# Refining a nanobody against a bacterial metal-binding protein

The target is a metal-binding protein from Enterobacteriaceae, or possibly one domain of it. The site is a largely helical surface with both hydrophobic and charged side chains.

Target sequence: MKTGPLNESELEWLDDILTKYNTDHAILDVAELDGLLTAVLSSPQEIEPEQWLVAVWGGADYVPRWASEKEMTRFMNLAFSTYGRYRRASERIPGAV

Starting nanobody: QVQLQESGGGLVQAGDSLRLSCTTSGSLRDIFGFGWFRQAPGEEREFGASIIVFGSTYYADSVKGRFTISRDNAKNTVYLQMNSLKAEDTAVYYCAAARQVEVRRVEDFDYWGQGTQVTVSS

Here is the predicted structure of the unmutated complex.
Amino acid sequence: MKTGPLNESELEWLDDILTKYNTDHAILDVAELDGLLTAVLSSPQEIEPEQWLVAVWGGADYVPRWASEKEMTRFMNLAFSTYGRYRRASERIPGAV
Amino acid sequence: QVQLQESGGGLVQAGDSLRLSCTTSGSLRDIFGFGWFRQAPGEEREFGASIIVFGSTYYADSVKGRFTISRDNAKNTVYLQMNSLKAEDTAVYYCAAARQVEVRRVEDFDYWGQGTQVTVSS
Repeated sequence: MKTGPLNESELEWLDDILTKYNTDHAILDVAELDGLLTAVLSSPQEIEPEQWLVAVWGGADYVPRWASEKEMTRFMNLAFSTYGRYRRASERIPGAV
Repeated sequence: QVQLQESGGGLVQAGDSLRLSCTTSGSLRDIFGFGWFRQAPGEEREFGASIIVFGSTYYADSVKGRFTISRDNAKNTVYLQMNSLKAEDTAVYYCAAARQVEVRRVEDFDYWGQGTQVTVSS
């Protein structure tokens, strides 16, 4: 659904969400999300979305009780868009991997 | 490359329950949602139910309260529990997988099973 890189407003929103639902177990910000997704895509084992989305929060027990379905859906759309961009980039550079 | 295989269809009486299974295989790293659709003879494929990562579920009004979608990640299987079946539930039921989280329309899904027949007689 989202095309192109996340804009500044979308990145700020993601940071706000990570702060809103922050625990000692969750990633802190968009920079850590970037690092997590890079690690996921570099893994020799294929990692399913539920696994790395759970890892954002530090475990299934720490997944937010979302204030609304729209809030959850927006978070997942932005995270999925970011994942998809990294996945396409890794596929478009043969031999670089 | 995701493969979906439905099972559990058959002939049942009105009022009976039936559970459909959809075994998923292949690479699931780009899959964010699953769904069940159905198609009666002479009709278009109709949304029944969907489930996304973290377990949020959605249902068509015609099946809400009677059908339950669920997923067992350990078995890579998506289920459709159908209770209080009616003659109008007779259809071929299709399992589908999507590379996105907004999953309610046929065009939202990228991979499809072959379908399993459910026939509800009176």

Residues are numbered sequentially along each chain, not by an antibody scheme. All structures and effects on binding come from computational prediction, not laboratory measurement.

Initially, the binder's CDR1 loop lies near target Glu46, Glu48 and Arg87, CDR2 near Leu53 and Met76, and CDR3 near Asn77. Each round applies script-chosen swaps to the best design so far, called the reference.

## Round 1: Position 27

In CDR1, the swap is serine 27 to phenylalanine. The serine hydrogen-bonds to target Glu46. Computed binding goes down sharply, and the reference stands. No reliable complex emerges, but losing the hydroxyl that pairs with the carboxylate is a plausible cause.

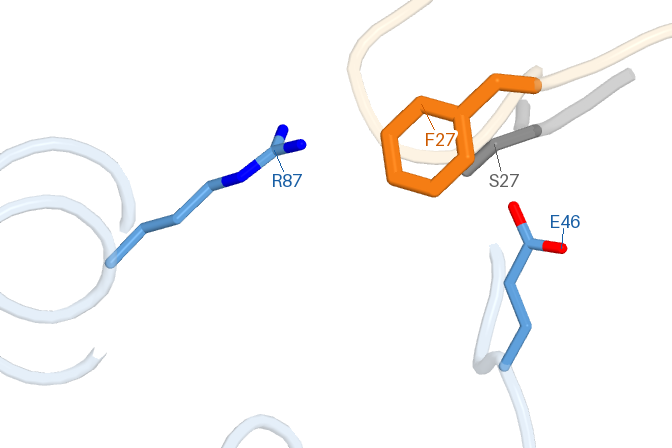
Serine 27 (gray) to phenylalanine (orange), with target Glu46 and Arg87 in blue. Only one of the repeated predictions is pictured each time, with dashes for its possible hydrogen bonds; the text counts only contacts that most of the models share.

## Round 2: Position 103

Changing valine 103 to threonine alters a CDR3 residue with no lasting target contact. The swap is predicted to be neutral and is not kept. Threonine finds no partner either, which probably explains the indifference.

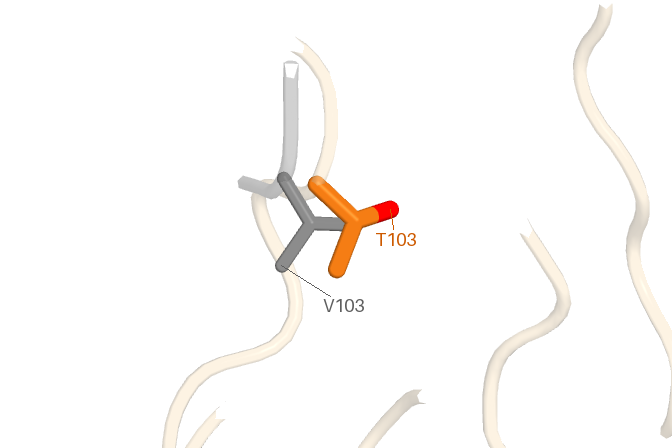
Valine 103 to threonine, with no target residue close enough to draw.

## Round 3: Position 54

This round changes phenylalanine 54 to tryptophan in CDR2, where the ring rests against target Leu53, Val54, Val63 and Met76. The variant ranks worse and is dropped. Its placement is uncertain, though the larger indole may fit this hydrophobic patch poorly.

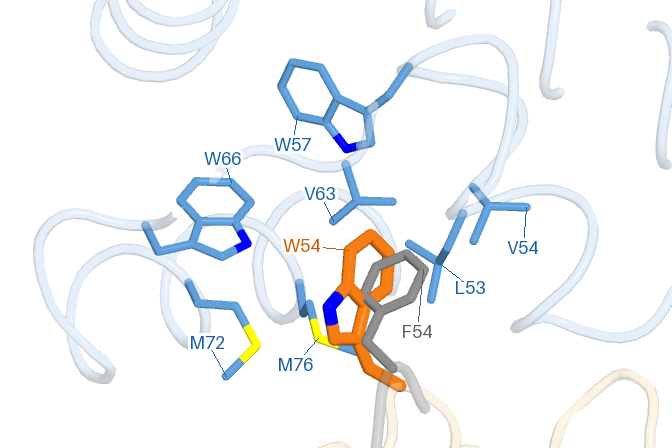
Phenylalanine 54 to tryptophan, among target Leu53, Val54, Val63 and Met76.

## Round 4: Position 28

The swap of leucine 28 to glutamine replaces a CDR1 side chain lying against target Glu48. The result is a predicted loss, so leucine stays. No dependable binding geometry is found. Glutamine may give up nonpolar packing without offering a complementary charge.

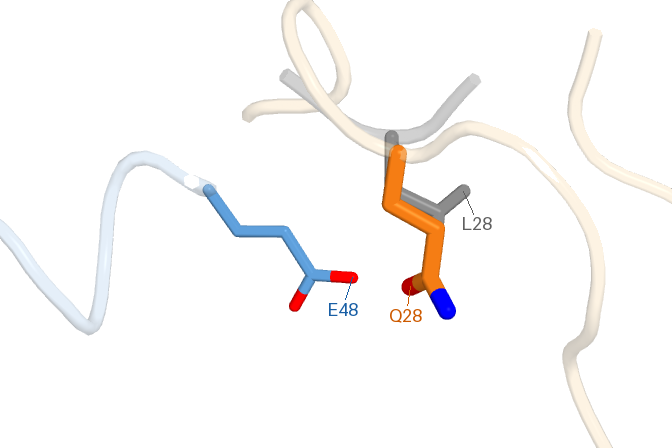
Leucine 28 to glutamine, beside target Glu48.

## Round 5: Positions 28, 99 and 105

Three swaps come together: leucine 28 to arginine, arginine 99 to threonine and arginine 105 to serine. Leu28 contacts target Glu48, while in CDR3, Arg99 grazes target Phe80 and Arg105 has no steady partner.

Computed binding is essentially unchanged, and none is kept. Arg28 forms a salt bridge to target Glu48 and a backbone hydrogen bond to Glu46, and binder Phe54 packs more widely. Hydrogen bonds to target Tyr83 and Asn77 disappear, perhaps offsetting these additions.

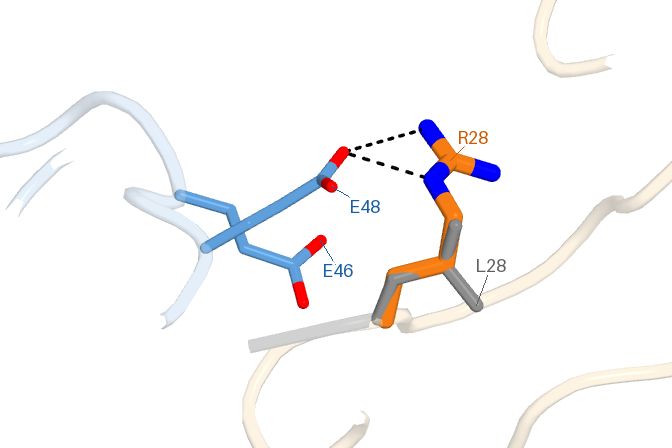
Leucine 28 to arginine, with target Glu46 and Glu48.

## Round 6: Positions 28, 56 and 99

Leucine 28 to arginine and arginine 99 to threonine now accompany serine 56 to lysine in CDR2. Leu28 lies against target Glu48, while Arg99 and Ser56 only brush Phe80 and Met72, respectively.

The combination ranks better and becomes the reference. Arg28 again engages target Glu46 and Glu48, Thr99 skims Met1, and Lys56 settles against Met72. Binder Arg29 gains a salt bridge to target Glu91, although hydrogen bonds to Tyr83 and Glu50 are lost. Lysine's long hydrocarbon stem may suit methionine, but this round alone cannot assign credit.

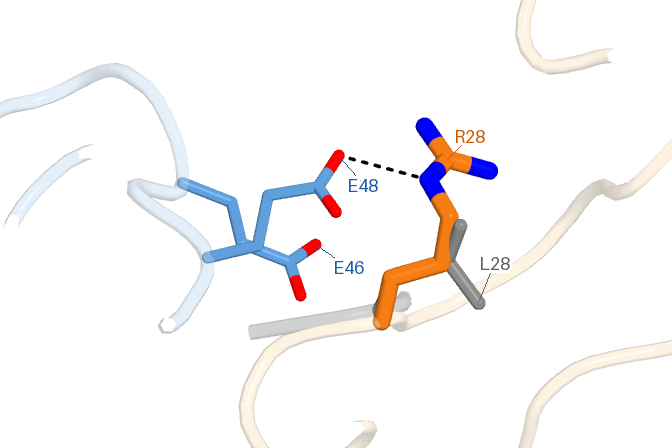
Leucine 28 to arginine, near target Glu46 and Glu48.

## Round 7: Positions 32, 52 and 54

The swaps are phenylalanine 32 to leucine, isoleucine 52 to serine and phenylalanine 54 to serine. Phe32 in CDR1 contacts target Pro49, Leu53 and Phe80. In CDR2, Ile52 grazes target Glu50, Met72 and Met76, while Phe54 covers the hydrophobic patch, now including Trp57, Trp66 and Phe75.

A large predicted loss follows, and the set is discarded. The binder cannot be placed reliably, probably because so much nonpolar surface is removed at once.

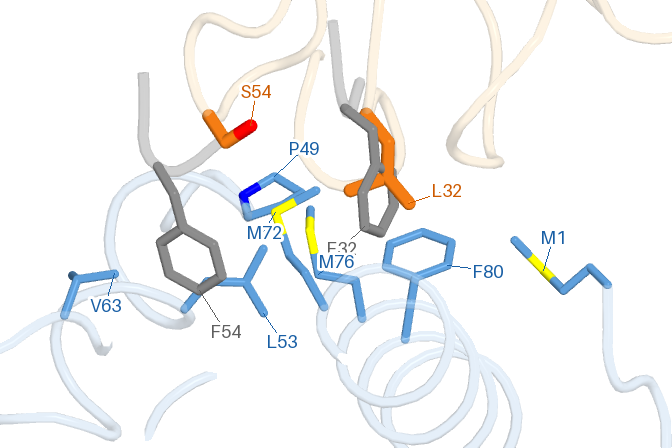
Phenylalanine 54 to serine and phenylalanine 32 to leucine, with target Pro49, Leu53, Val63, Met76 and Phe80.

## Round 8: Position 105

Arginine 105 to serine, at a position without steady target contact, is now tested alone. It ranks about the same, and arginine remains. Serine is equally unengaged. Because this variant differs from that of round 5 only by Lys56, the lysine likely contributes to the predicted gain in round 6.

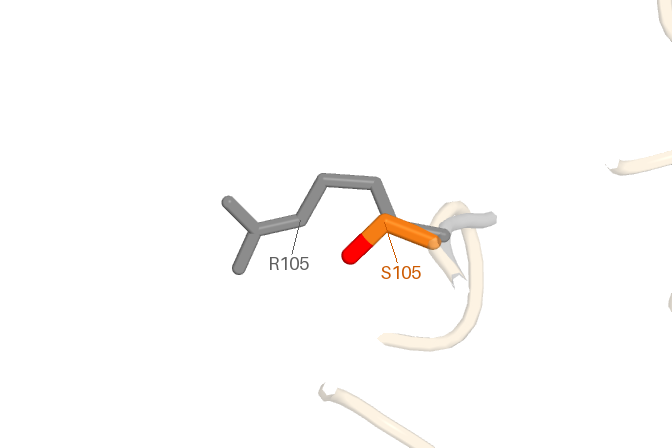
Arginine 105 to serine, with no target residue in drawing range.

## Round 9: Position 34

Swapping phenylalanine 34 to tyrosine adds a hydroxyl to a CDR1 ring with no consistent target partner. Computed binding holds level, and the reference is retained. Tyrosine makes no steady contact either, and the loss of binder Arg29's hydrogen bond to target Glu46 appears tolerated.

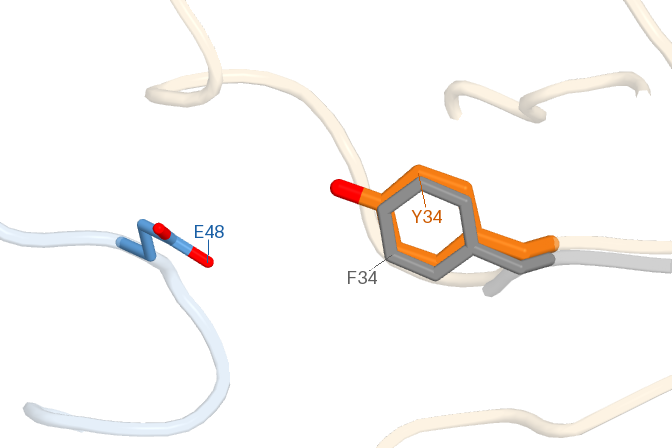
Phenylalanine 34 to tyrosine, with target Glu48.

## Round 10: Position 31

Isoleucine 31 to valine shortens a CDR1 side chain that just reaches target Pro49. The swap is predicted to be neutral and is not adopted. Valine keeps the same glancing contact, suggesting that the extra carbon matters little.

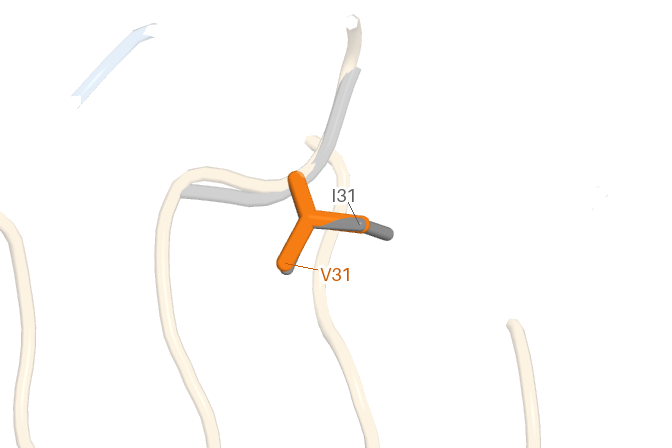
Isoleucine 31 to valine, with no target residue near enough to show.

## Round 11: Positions 28, 31 and 99

This round combines arginine 28 to glutamine, isoleucine 31 to valine and threonine 99 to asparagine. Arg28 engages target Glu46 and Glu48, while the others lightly touch Pro49 and Met1, respectively.

The variant is a poorer predicted binder and is set aside. Val31 and Asn99 keep their faint contacts, but Gln28 loses both the salt bridge and the backbone hydrogen bond. Given rounds 4 and 10, glutamine is the likeliest cause, though asparagine may contribute.

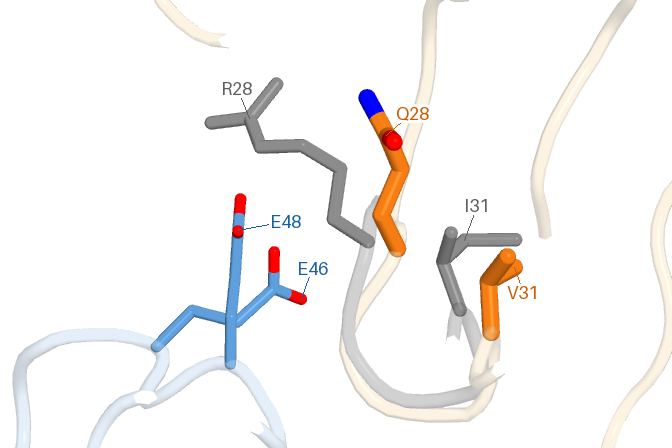
Arginine 28 to glutamine and isoleucine 31 to valine, with target Glu46 and Glu48.

## Round 12: Positions 26, 101 and 104

Glycine 26 to phenylalanine in CDR1 joins valine 101 to threonine and arginine 104 to asparagine in CDR3. Gly26 skirts target Glu46, Val101 lies against Thr73 and Met76, and Arg104 forms a salt bridge with Glu69.

The design ranks far worse and is dropped. No trustworthy complex is available to explain why. Crowding at 26, added polarity at 101 and lost charge at 104 could each play a part.

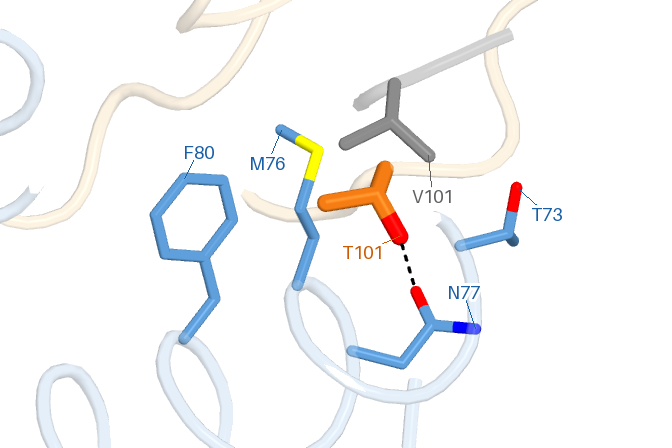
Valine 101 to threonine, with target Thr73, Met76, Asn77 and Phe80.

## Round 13: Position 53

In CDR2, the swap is valine 53 to proline. The valine contacts target Pro49, Glu50, Leu53 and Met76.

Computed binding goes up, and proline enters the reference. It retains only the contacts with target Glu50 and Leu53, but binder Ile52 now presses against Met76 and binder Arg29 regains its backbone hydrogen bond to Tyr83. Proline restricts the backbone and may hold the loop in a shape that suits the site.

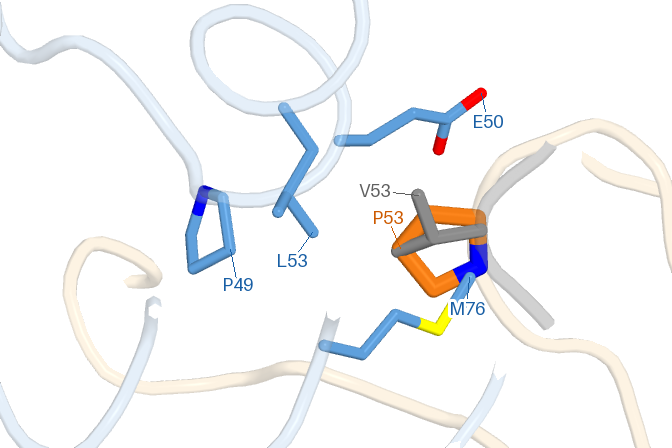
Valine 53 to proline, with target Pro49, Glu50, Leu53 and Met76.

## Round 14: Positions 27, 30 and 99

Here the swaps are serine 27 to glycine, aspartate 30 to asparagine and threonine 99 to proline. In CDR1, Ser27 hydrogen-bonds to target Glu46, and Asp30 pairs with Arg87 and hydrogen-bonds to Tyr83. Thr99 brushes target Met1 and Phe80.

Together they are predicted to be deleterious, so the reference holds. Gly27 loses its hydrogen bond, Asn30 trades the salt bridge for a hydrogen bond to Arg87, and Pro99 remains peripheral. Diminished polar pairing in CDR1 is a reasonable explanation, though no swap is isolated.

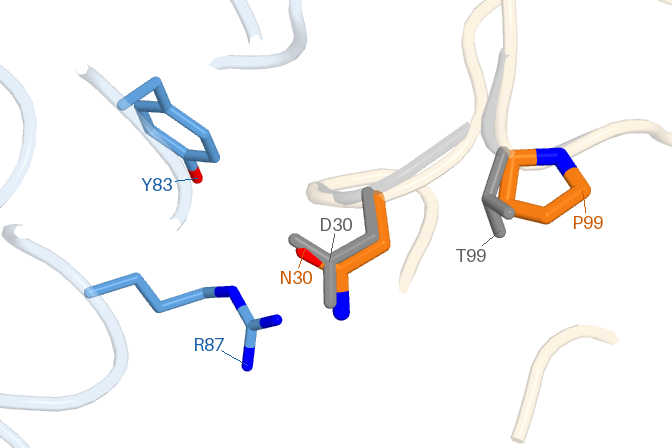
Aspartate 30 to asparagine and threonine 99 to proline, with target Tyr83 and Arg87.

## Round 15: Position 98

Alanine 98 to serine alters a CDR3 residue with no lasting target contact. The result is a predicted gain, and this design becomes the reference. Serine has no steady partner on the target either, so the contacts do not explain the outcome.

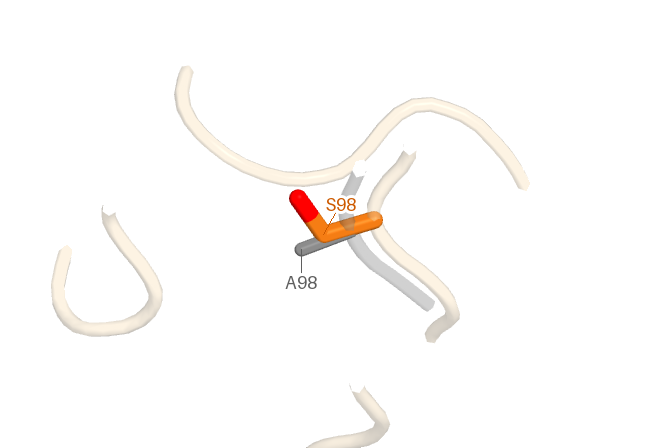
Alanine 98 to serine, with no target residue close enough to draw.

## Round 16: Positions 29, 30 and 54

The round changes arginine 29 to lysine, aspartate 30 to serine and phenylalanine 54 to isoleucine. Arg29 makes backbone hydrogen bonds to target Glu46 and Tyr83, Asp30 pairs with Arg87, and Phe54 spans the hydrophobic patch.

Computed binding goes down, and none is retained. Lys29 loses the bond to Glu46, Ser30 loses the salt bridge, and Ile54 reaches only target Leu53, Val54 and Val63. Both polar and hydrophobic losses may contribute.

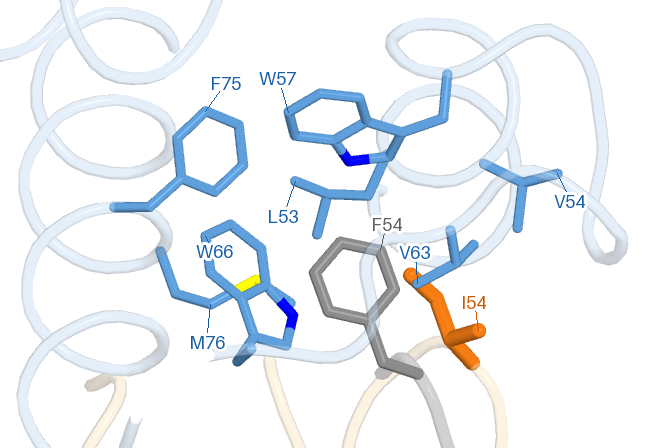
Phenylalanine 54 to isoleucine, among target Leu53, Val54, Trp57, Val63 and Trp66.

## Round 17: Position 53

Proline 53 to serine replaces a ring resting on target Glu50 and Leu53. The variant ranks worse, so proline stays. Serine hydrogen-bonds to Glu50 but gives up the packing, and the new bond apparently does not compensate for lost nonpolar contact or rigidity.

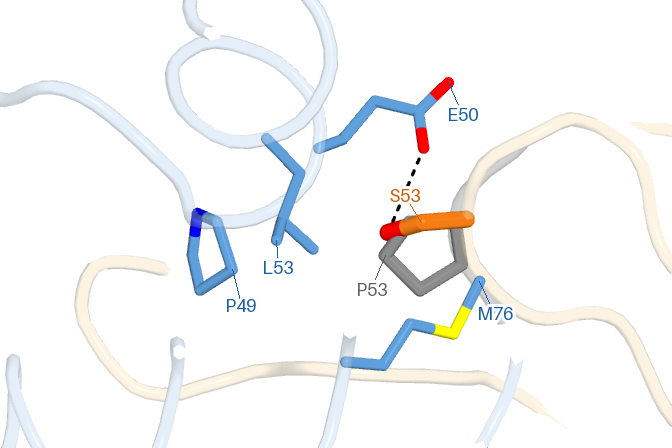
Proline 53 to serine, with target Pro49, Glu50, Leu53 and Met76.

## Round 18: Position 27

Serine 27 to phenylalanine is tried on the current reference, where serine still hydrogen-bonds to target Glu46. It gives a poorer predicted binder and is not kept. The ring now lies against Glu46, but such packing seems an inadequate substitute for the hydrogen bond.

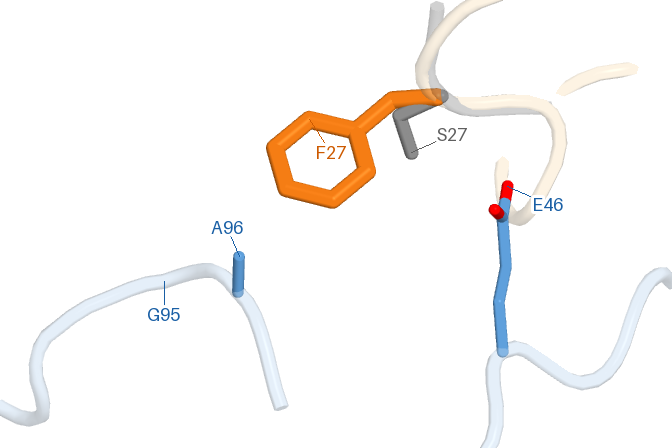
Serine 27 to phenylalanine, with target Glu46, Gly95 and Ala96.

## The final design and what the target favors

The best design is the reference from round 15: QVQLQESGGGLVQAGDSLRLSCTTSGSRRDIFGFGWFRQAPGEEREFGASIIPFGKTYYADSVKGRFTISRDNAKNTVYLQMNSLKAEDTAVYYCAASTQVEVRRVEDFDYWGQGTQVTVSS

It carries leucine 28 to arginine, valine 53 to proline, serine 56 to lysine, alanine 98 to serine and arginine 99 to threonine. It ranks far better than the start, with moderate confidence in its predicted interface.

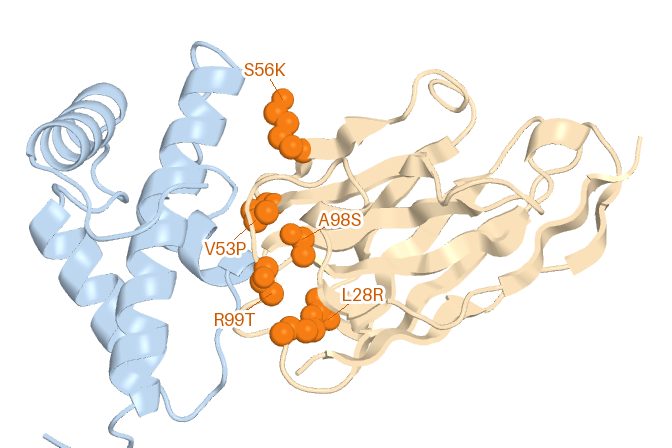
The final complex, with the target pale blue, the binder pale orange and the changed side chains as orange spheres.

The predictions favor a hydrophobic center bordered by matched polar groups. At the center, binder Phe54 covers the patch around target Leu53, Trp57, Val63 and Met76, with further nonpolar contact from binder Phe32, Ile52 and Val101. Proline is preferred at 53, and lysine at 56 probably helps beside target Met72.

At the border, they favor a small hydrogen-bond donor at binder position 27 for target Glu46, arginine or leucine over glutamine at 28 for Glu48, and probably aspartate at 30 for Arg87. Serine is favored at 98 for reasons unknown, while the swaps tried at 31, 34, 103 and 105 make little difference.

The predictions argue against phenylalanine at 27, glutamine at 28, serine at 53 and tryptophan at 54. Combined swaps also caution against shrinking Phe54 or removing the charge of Asp30.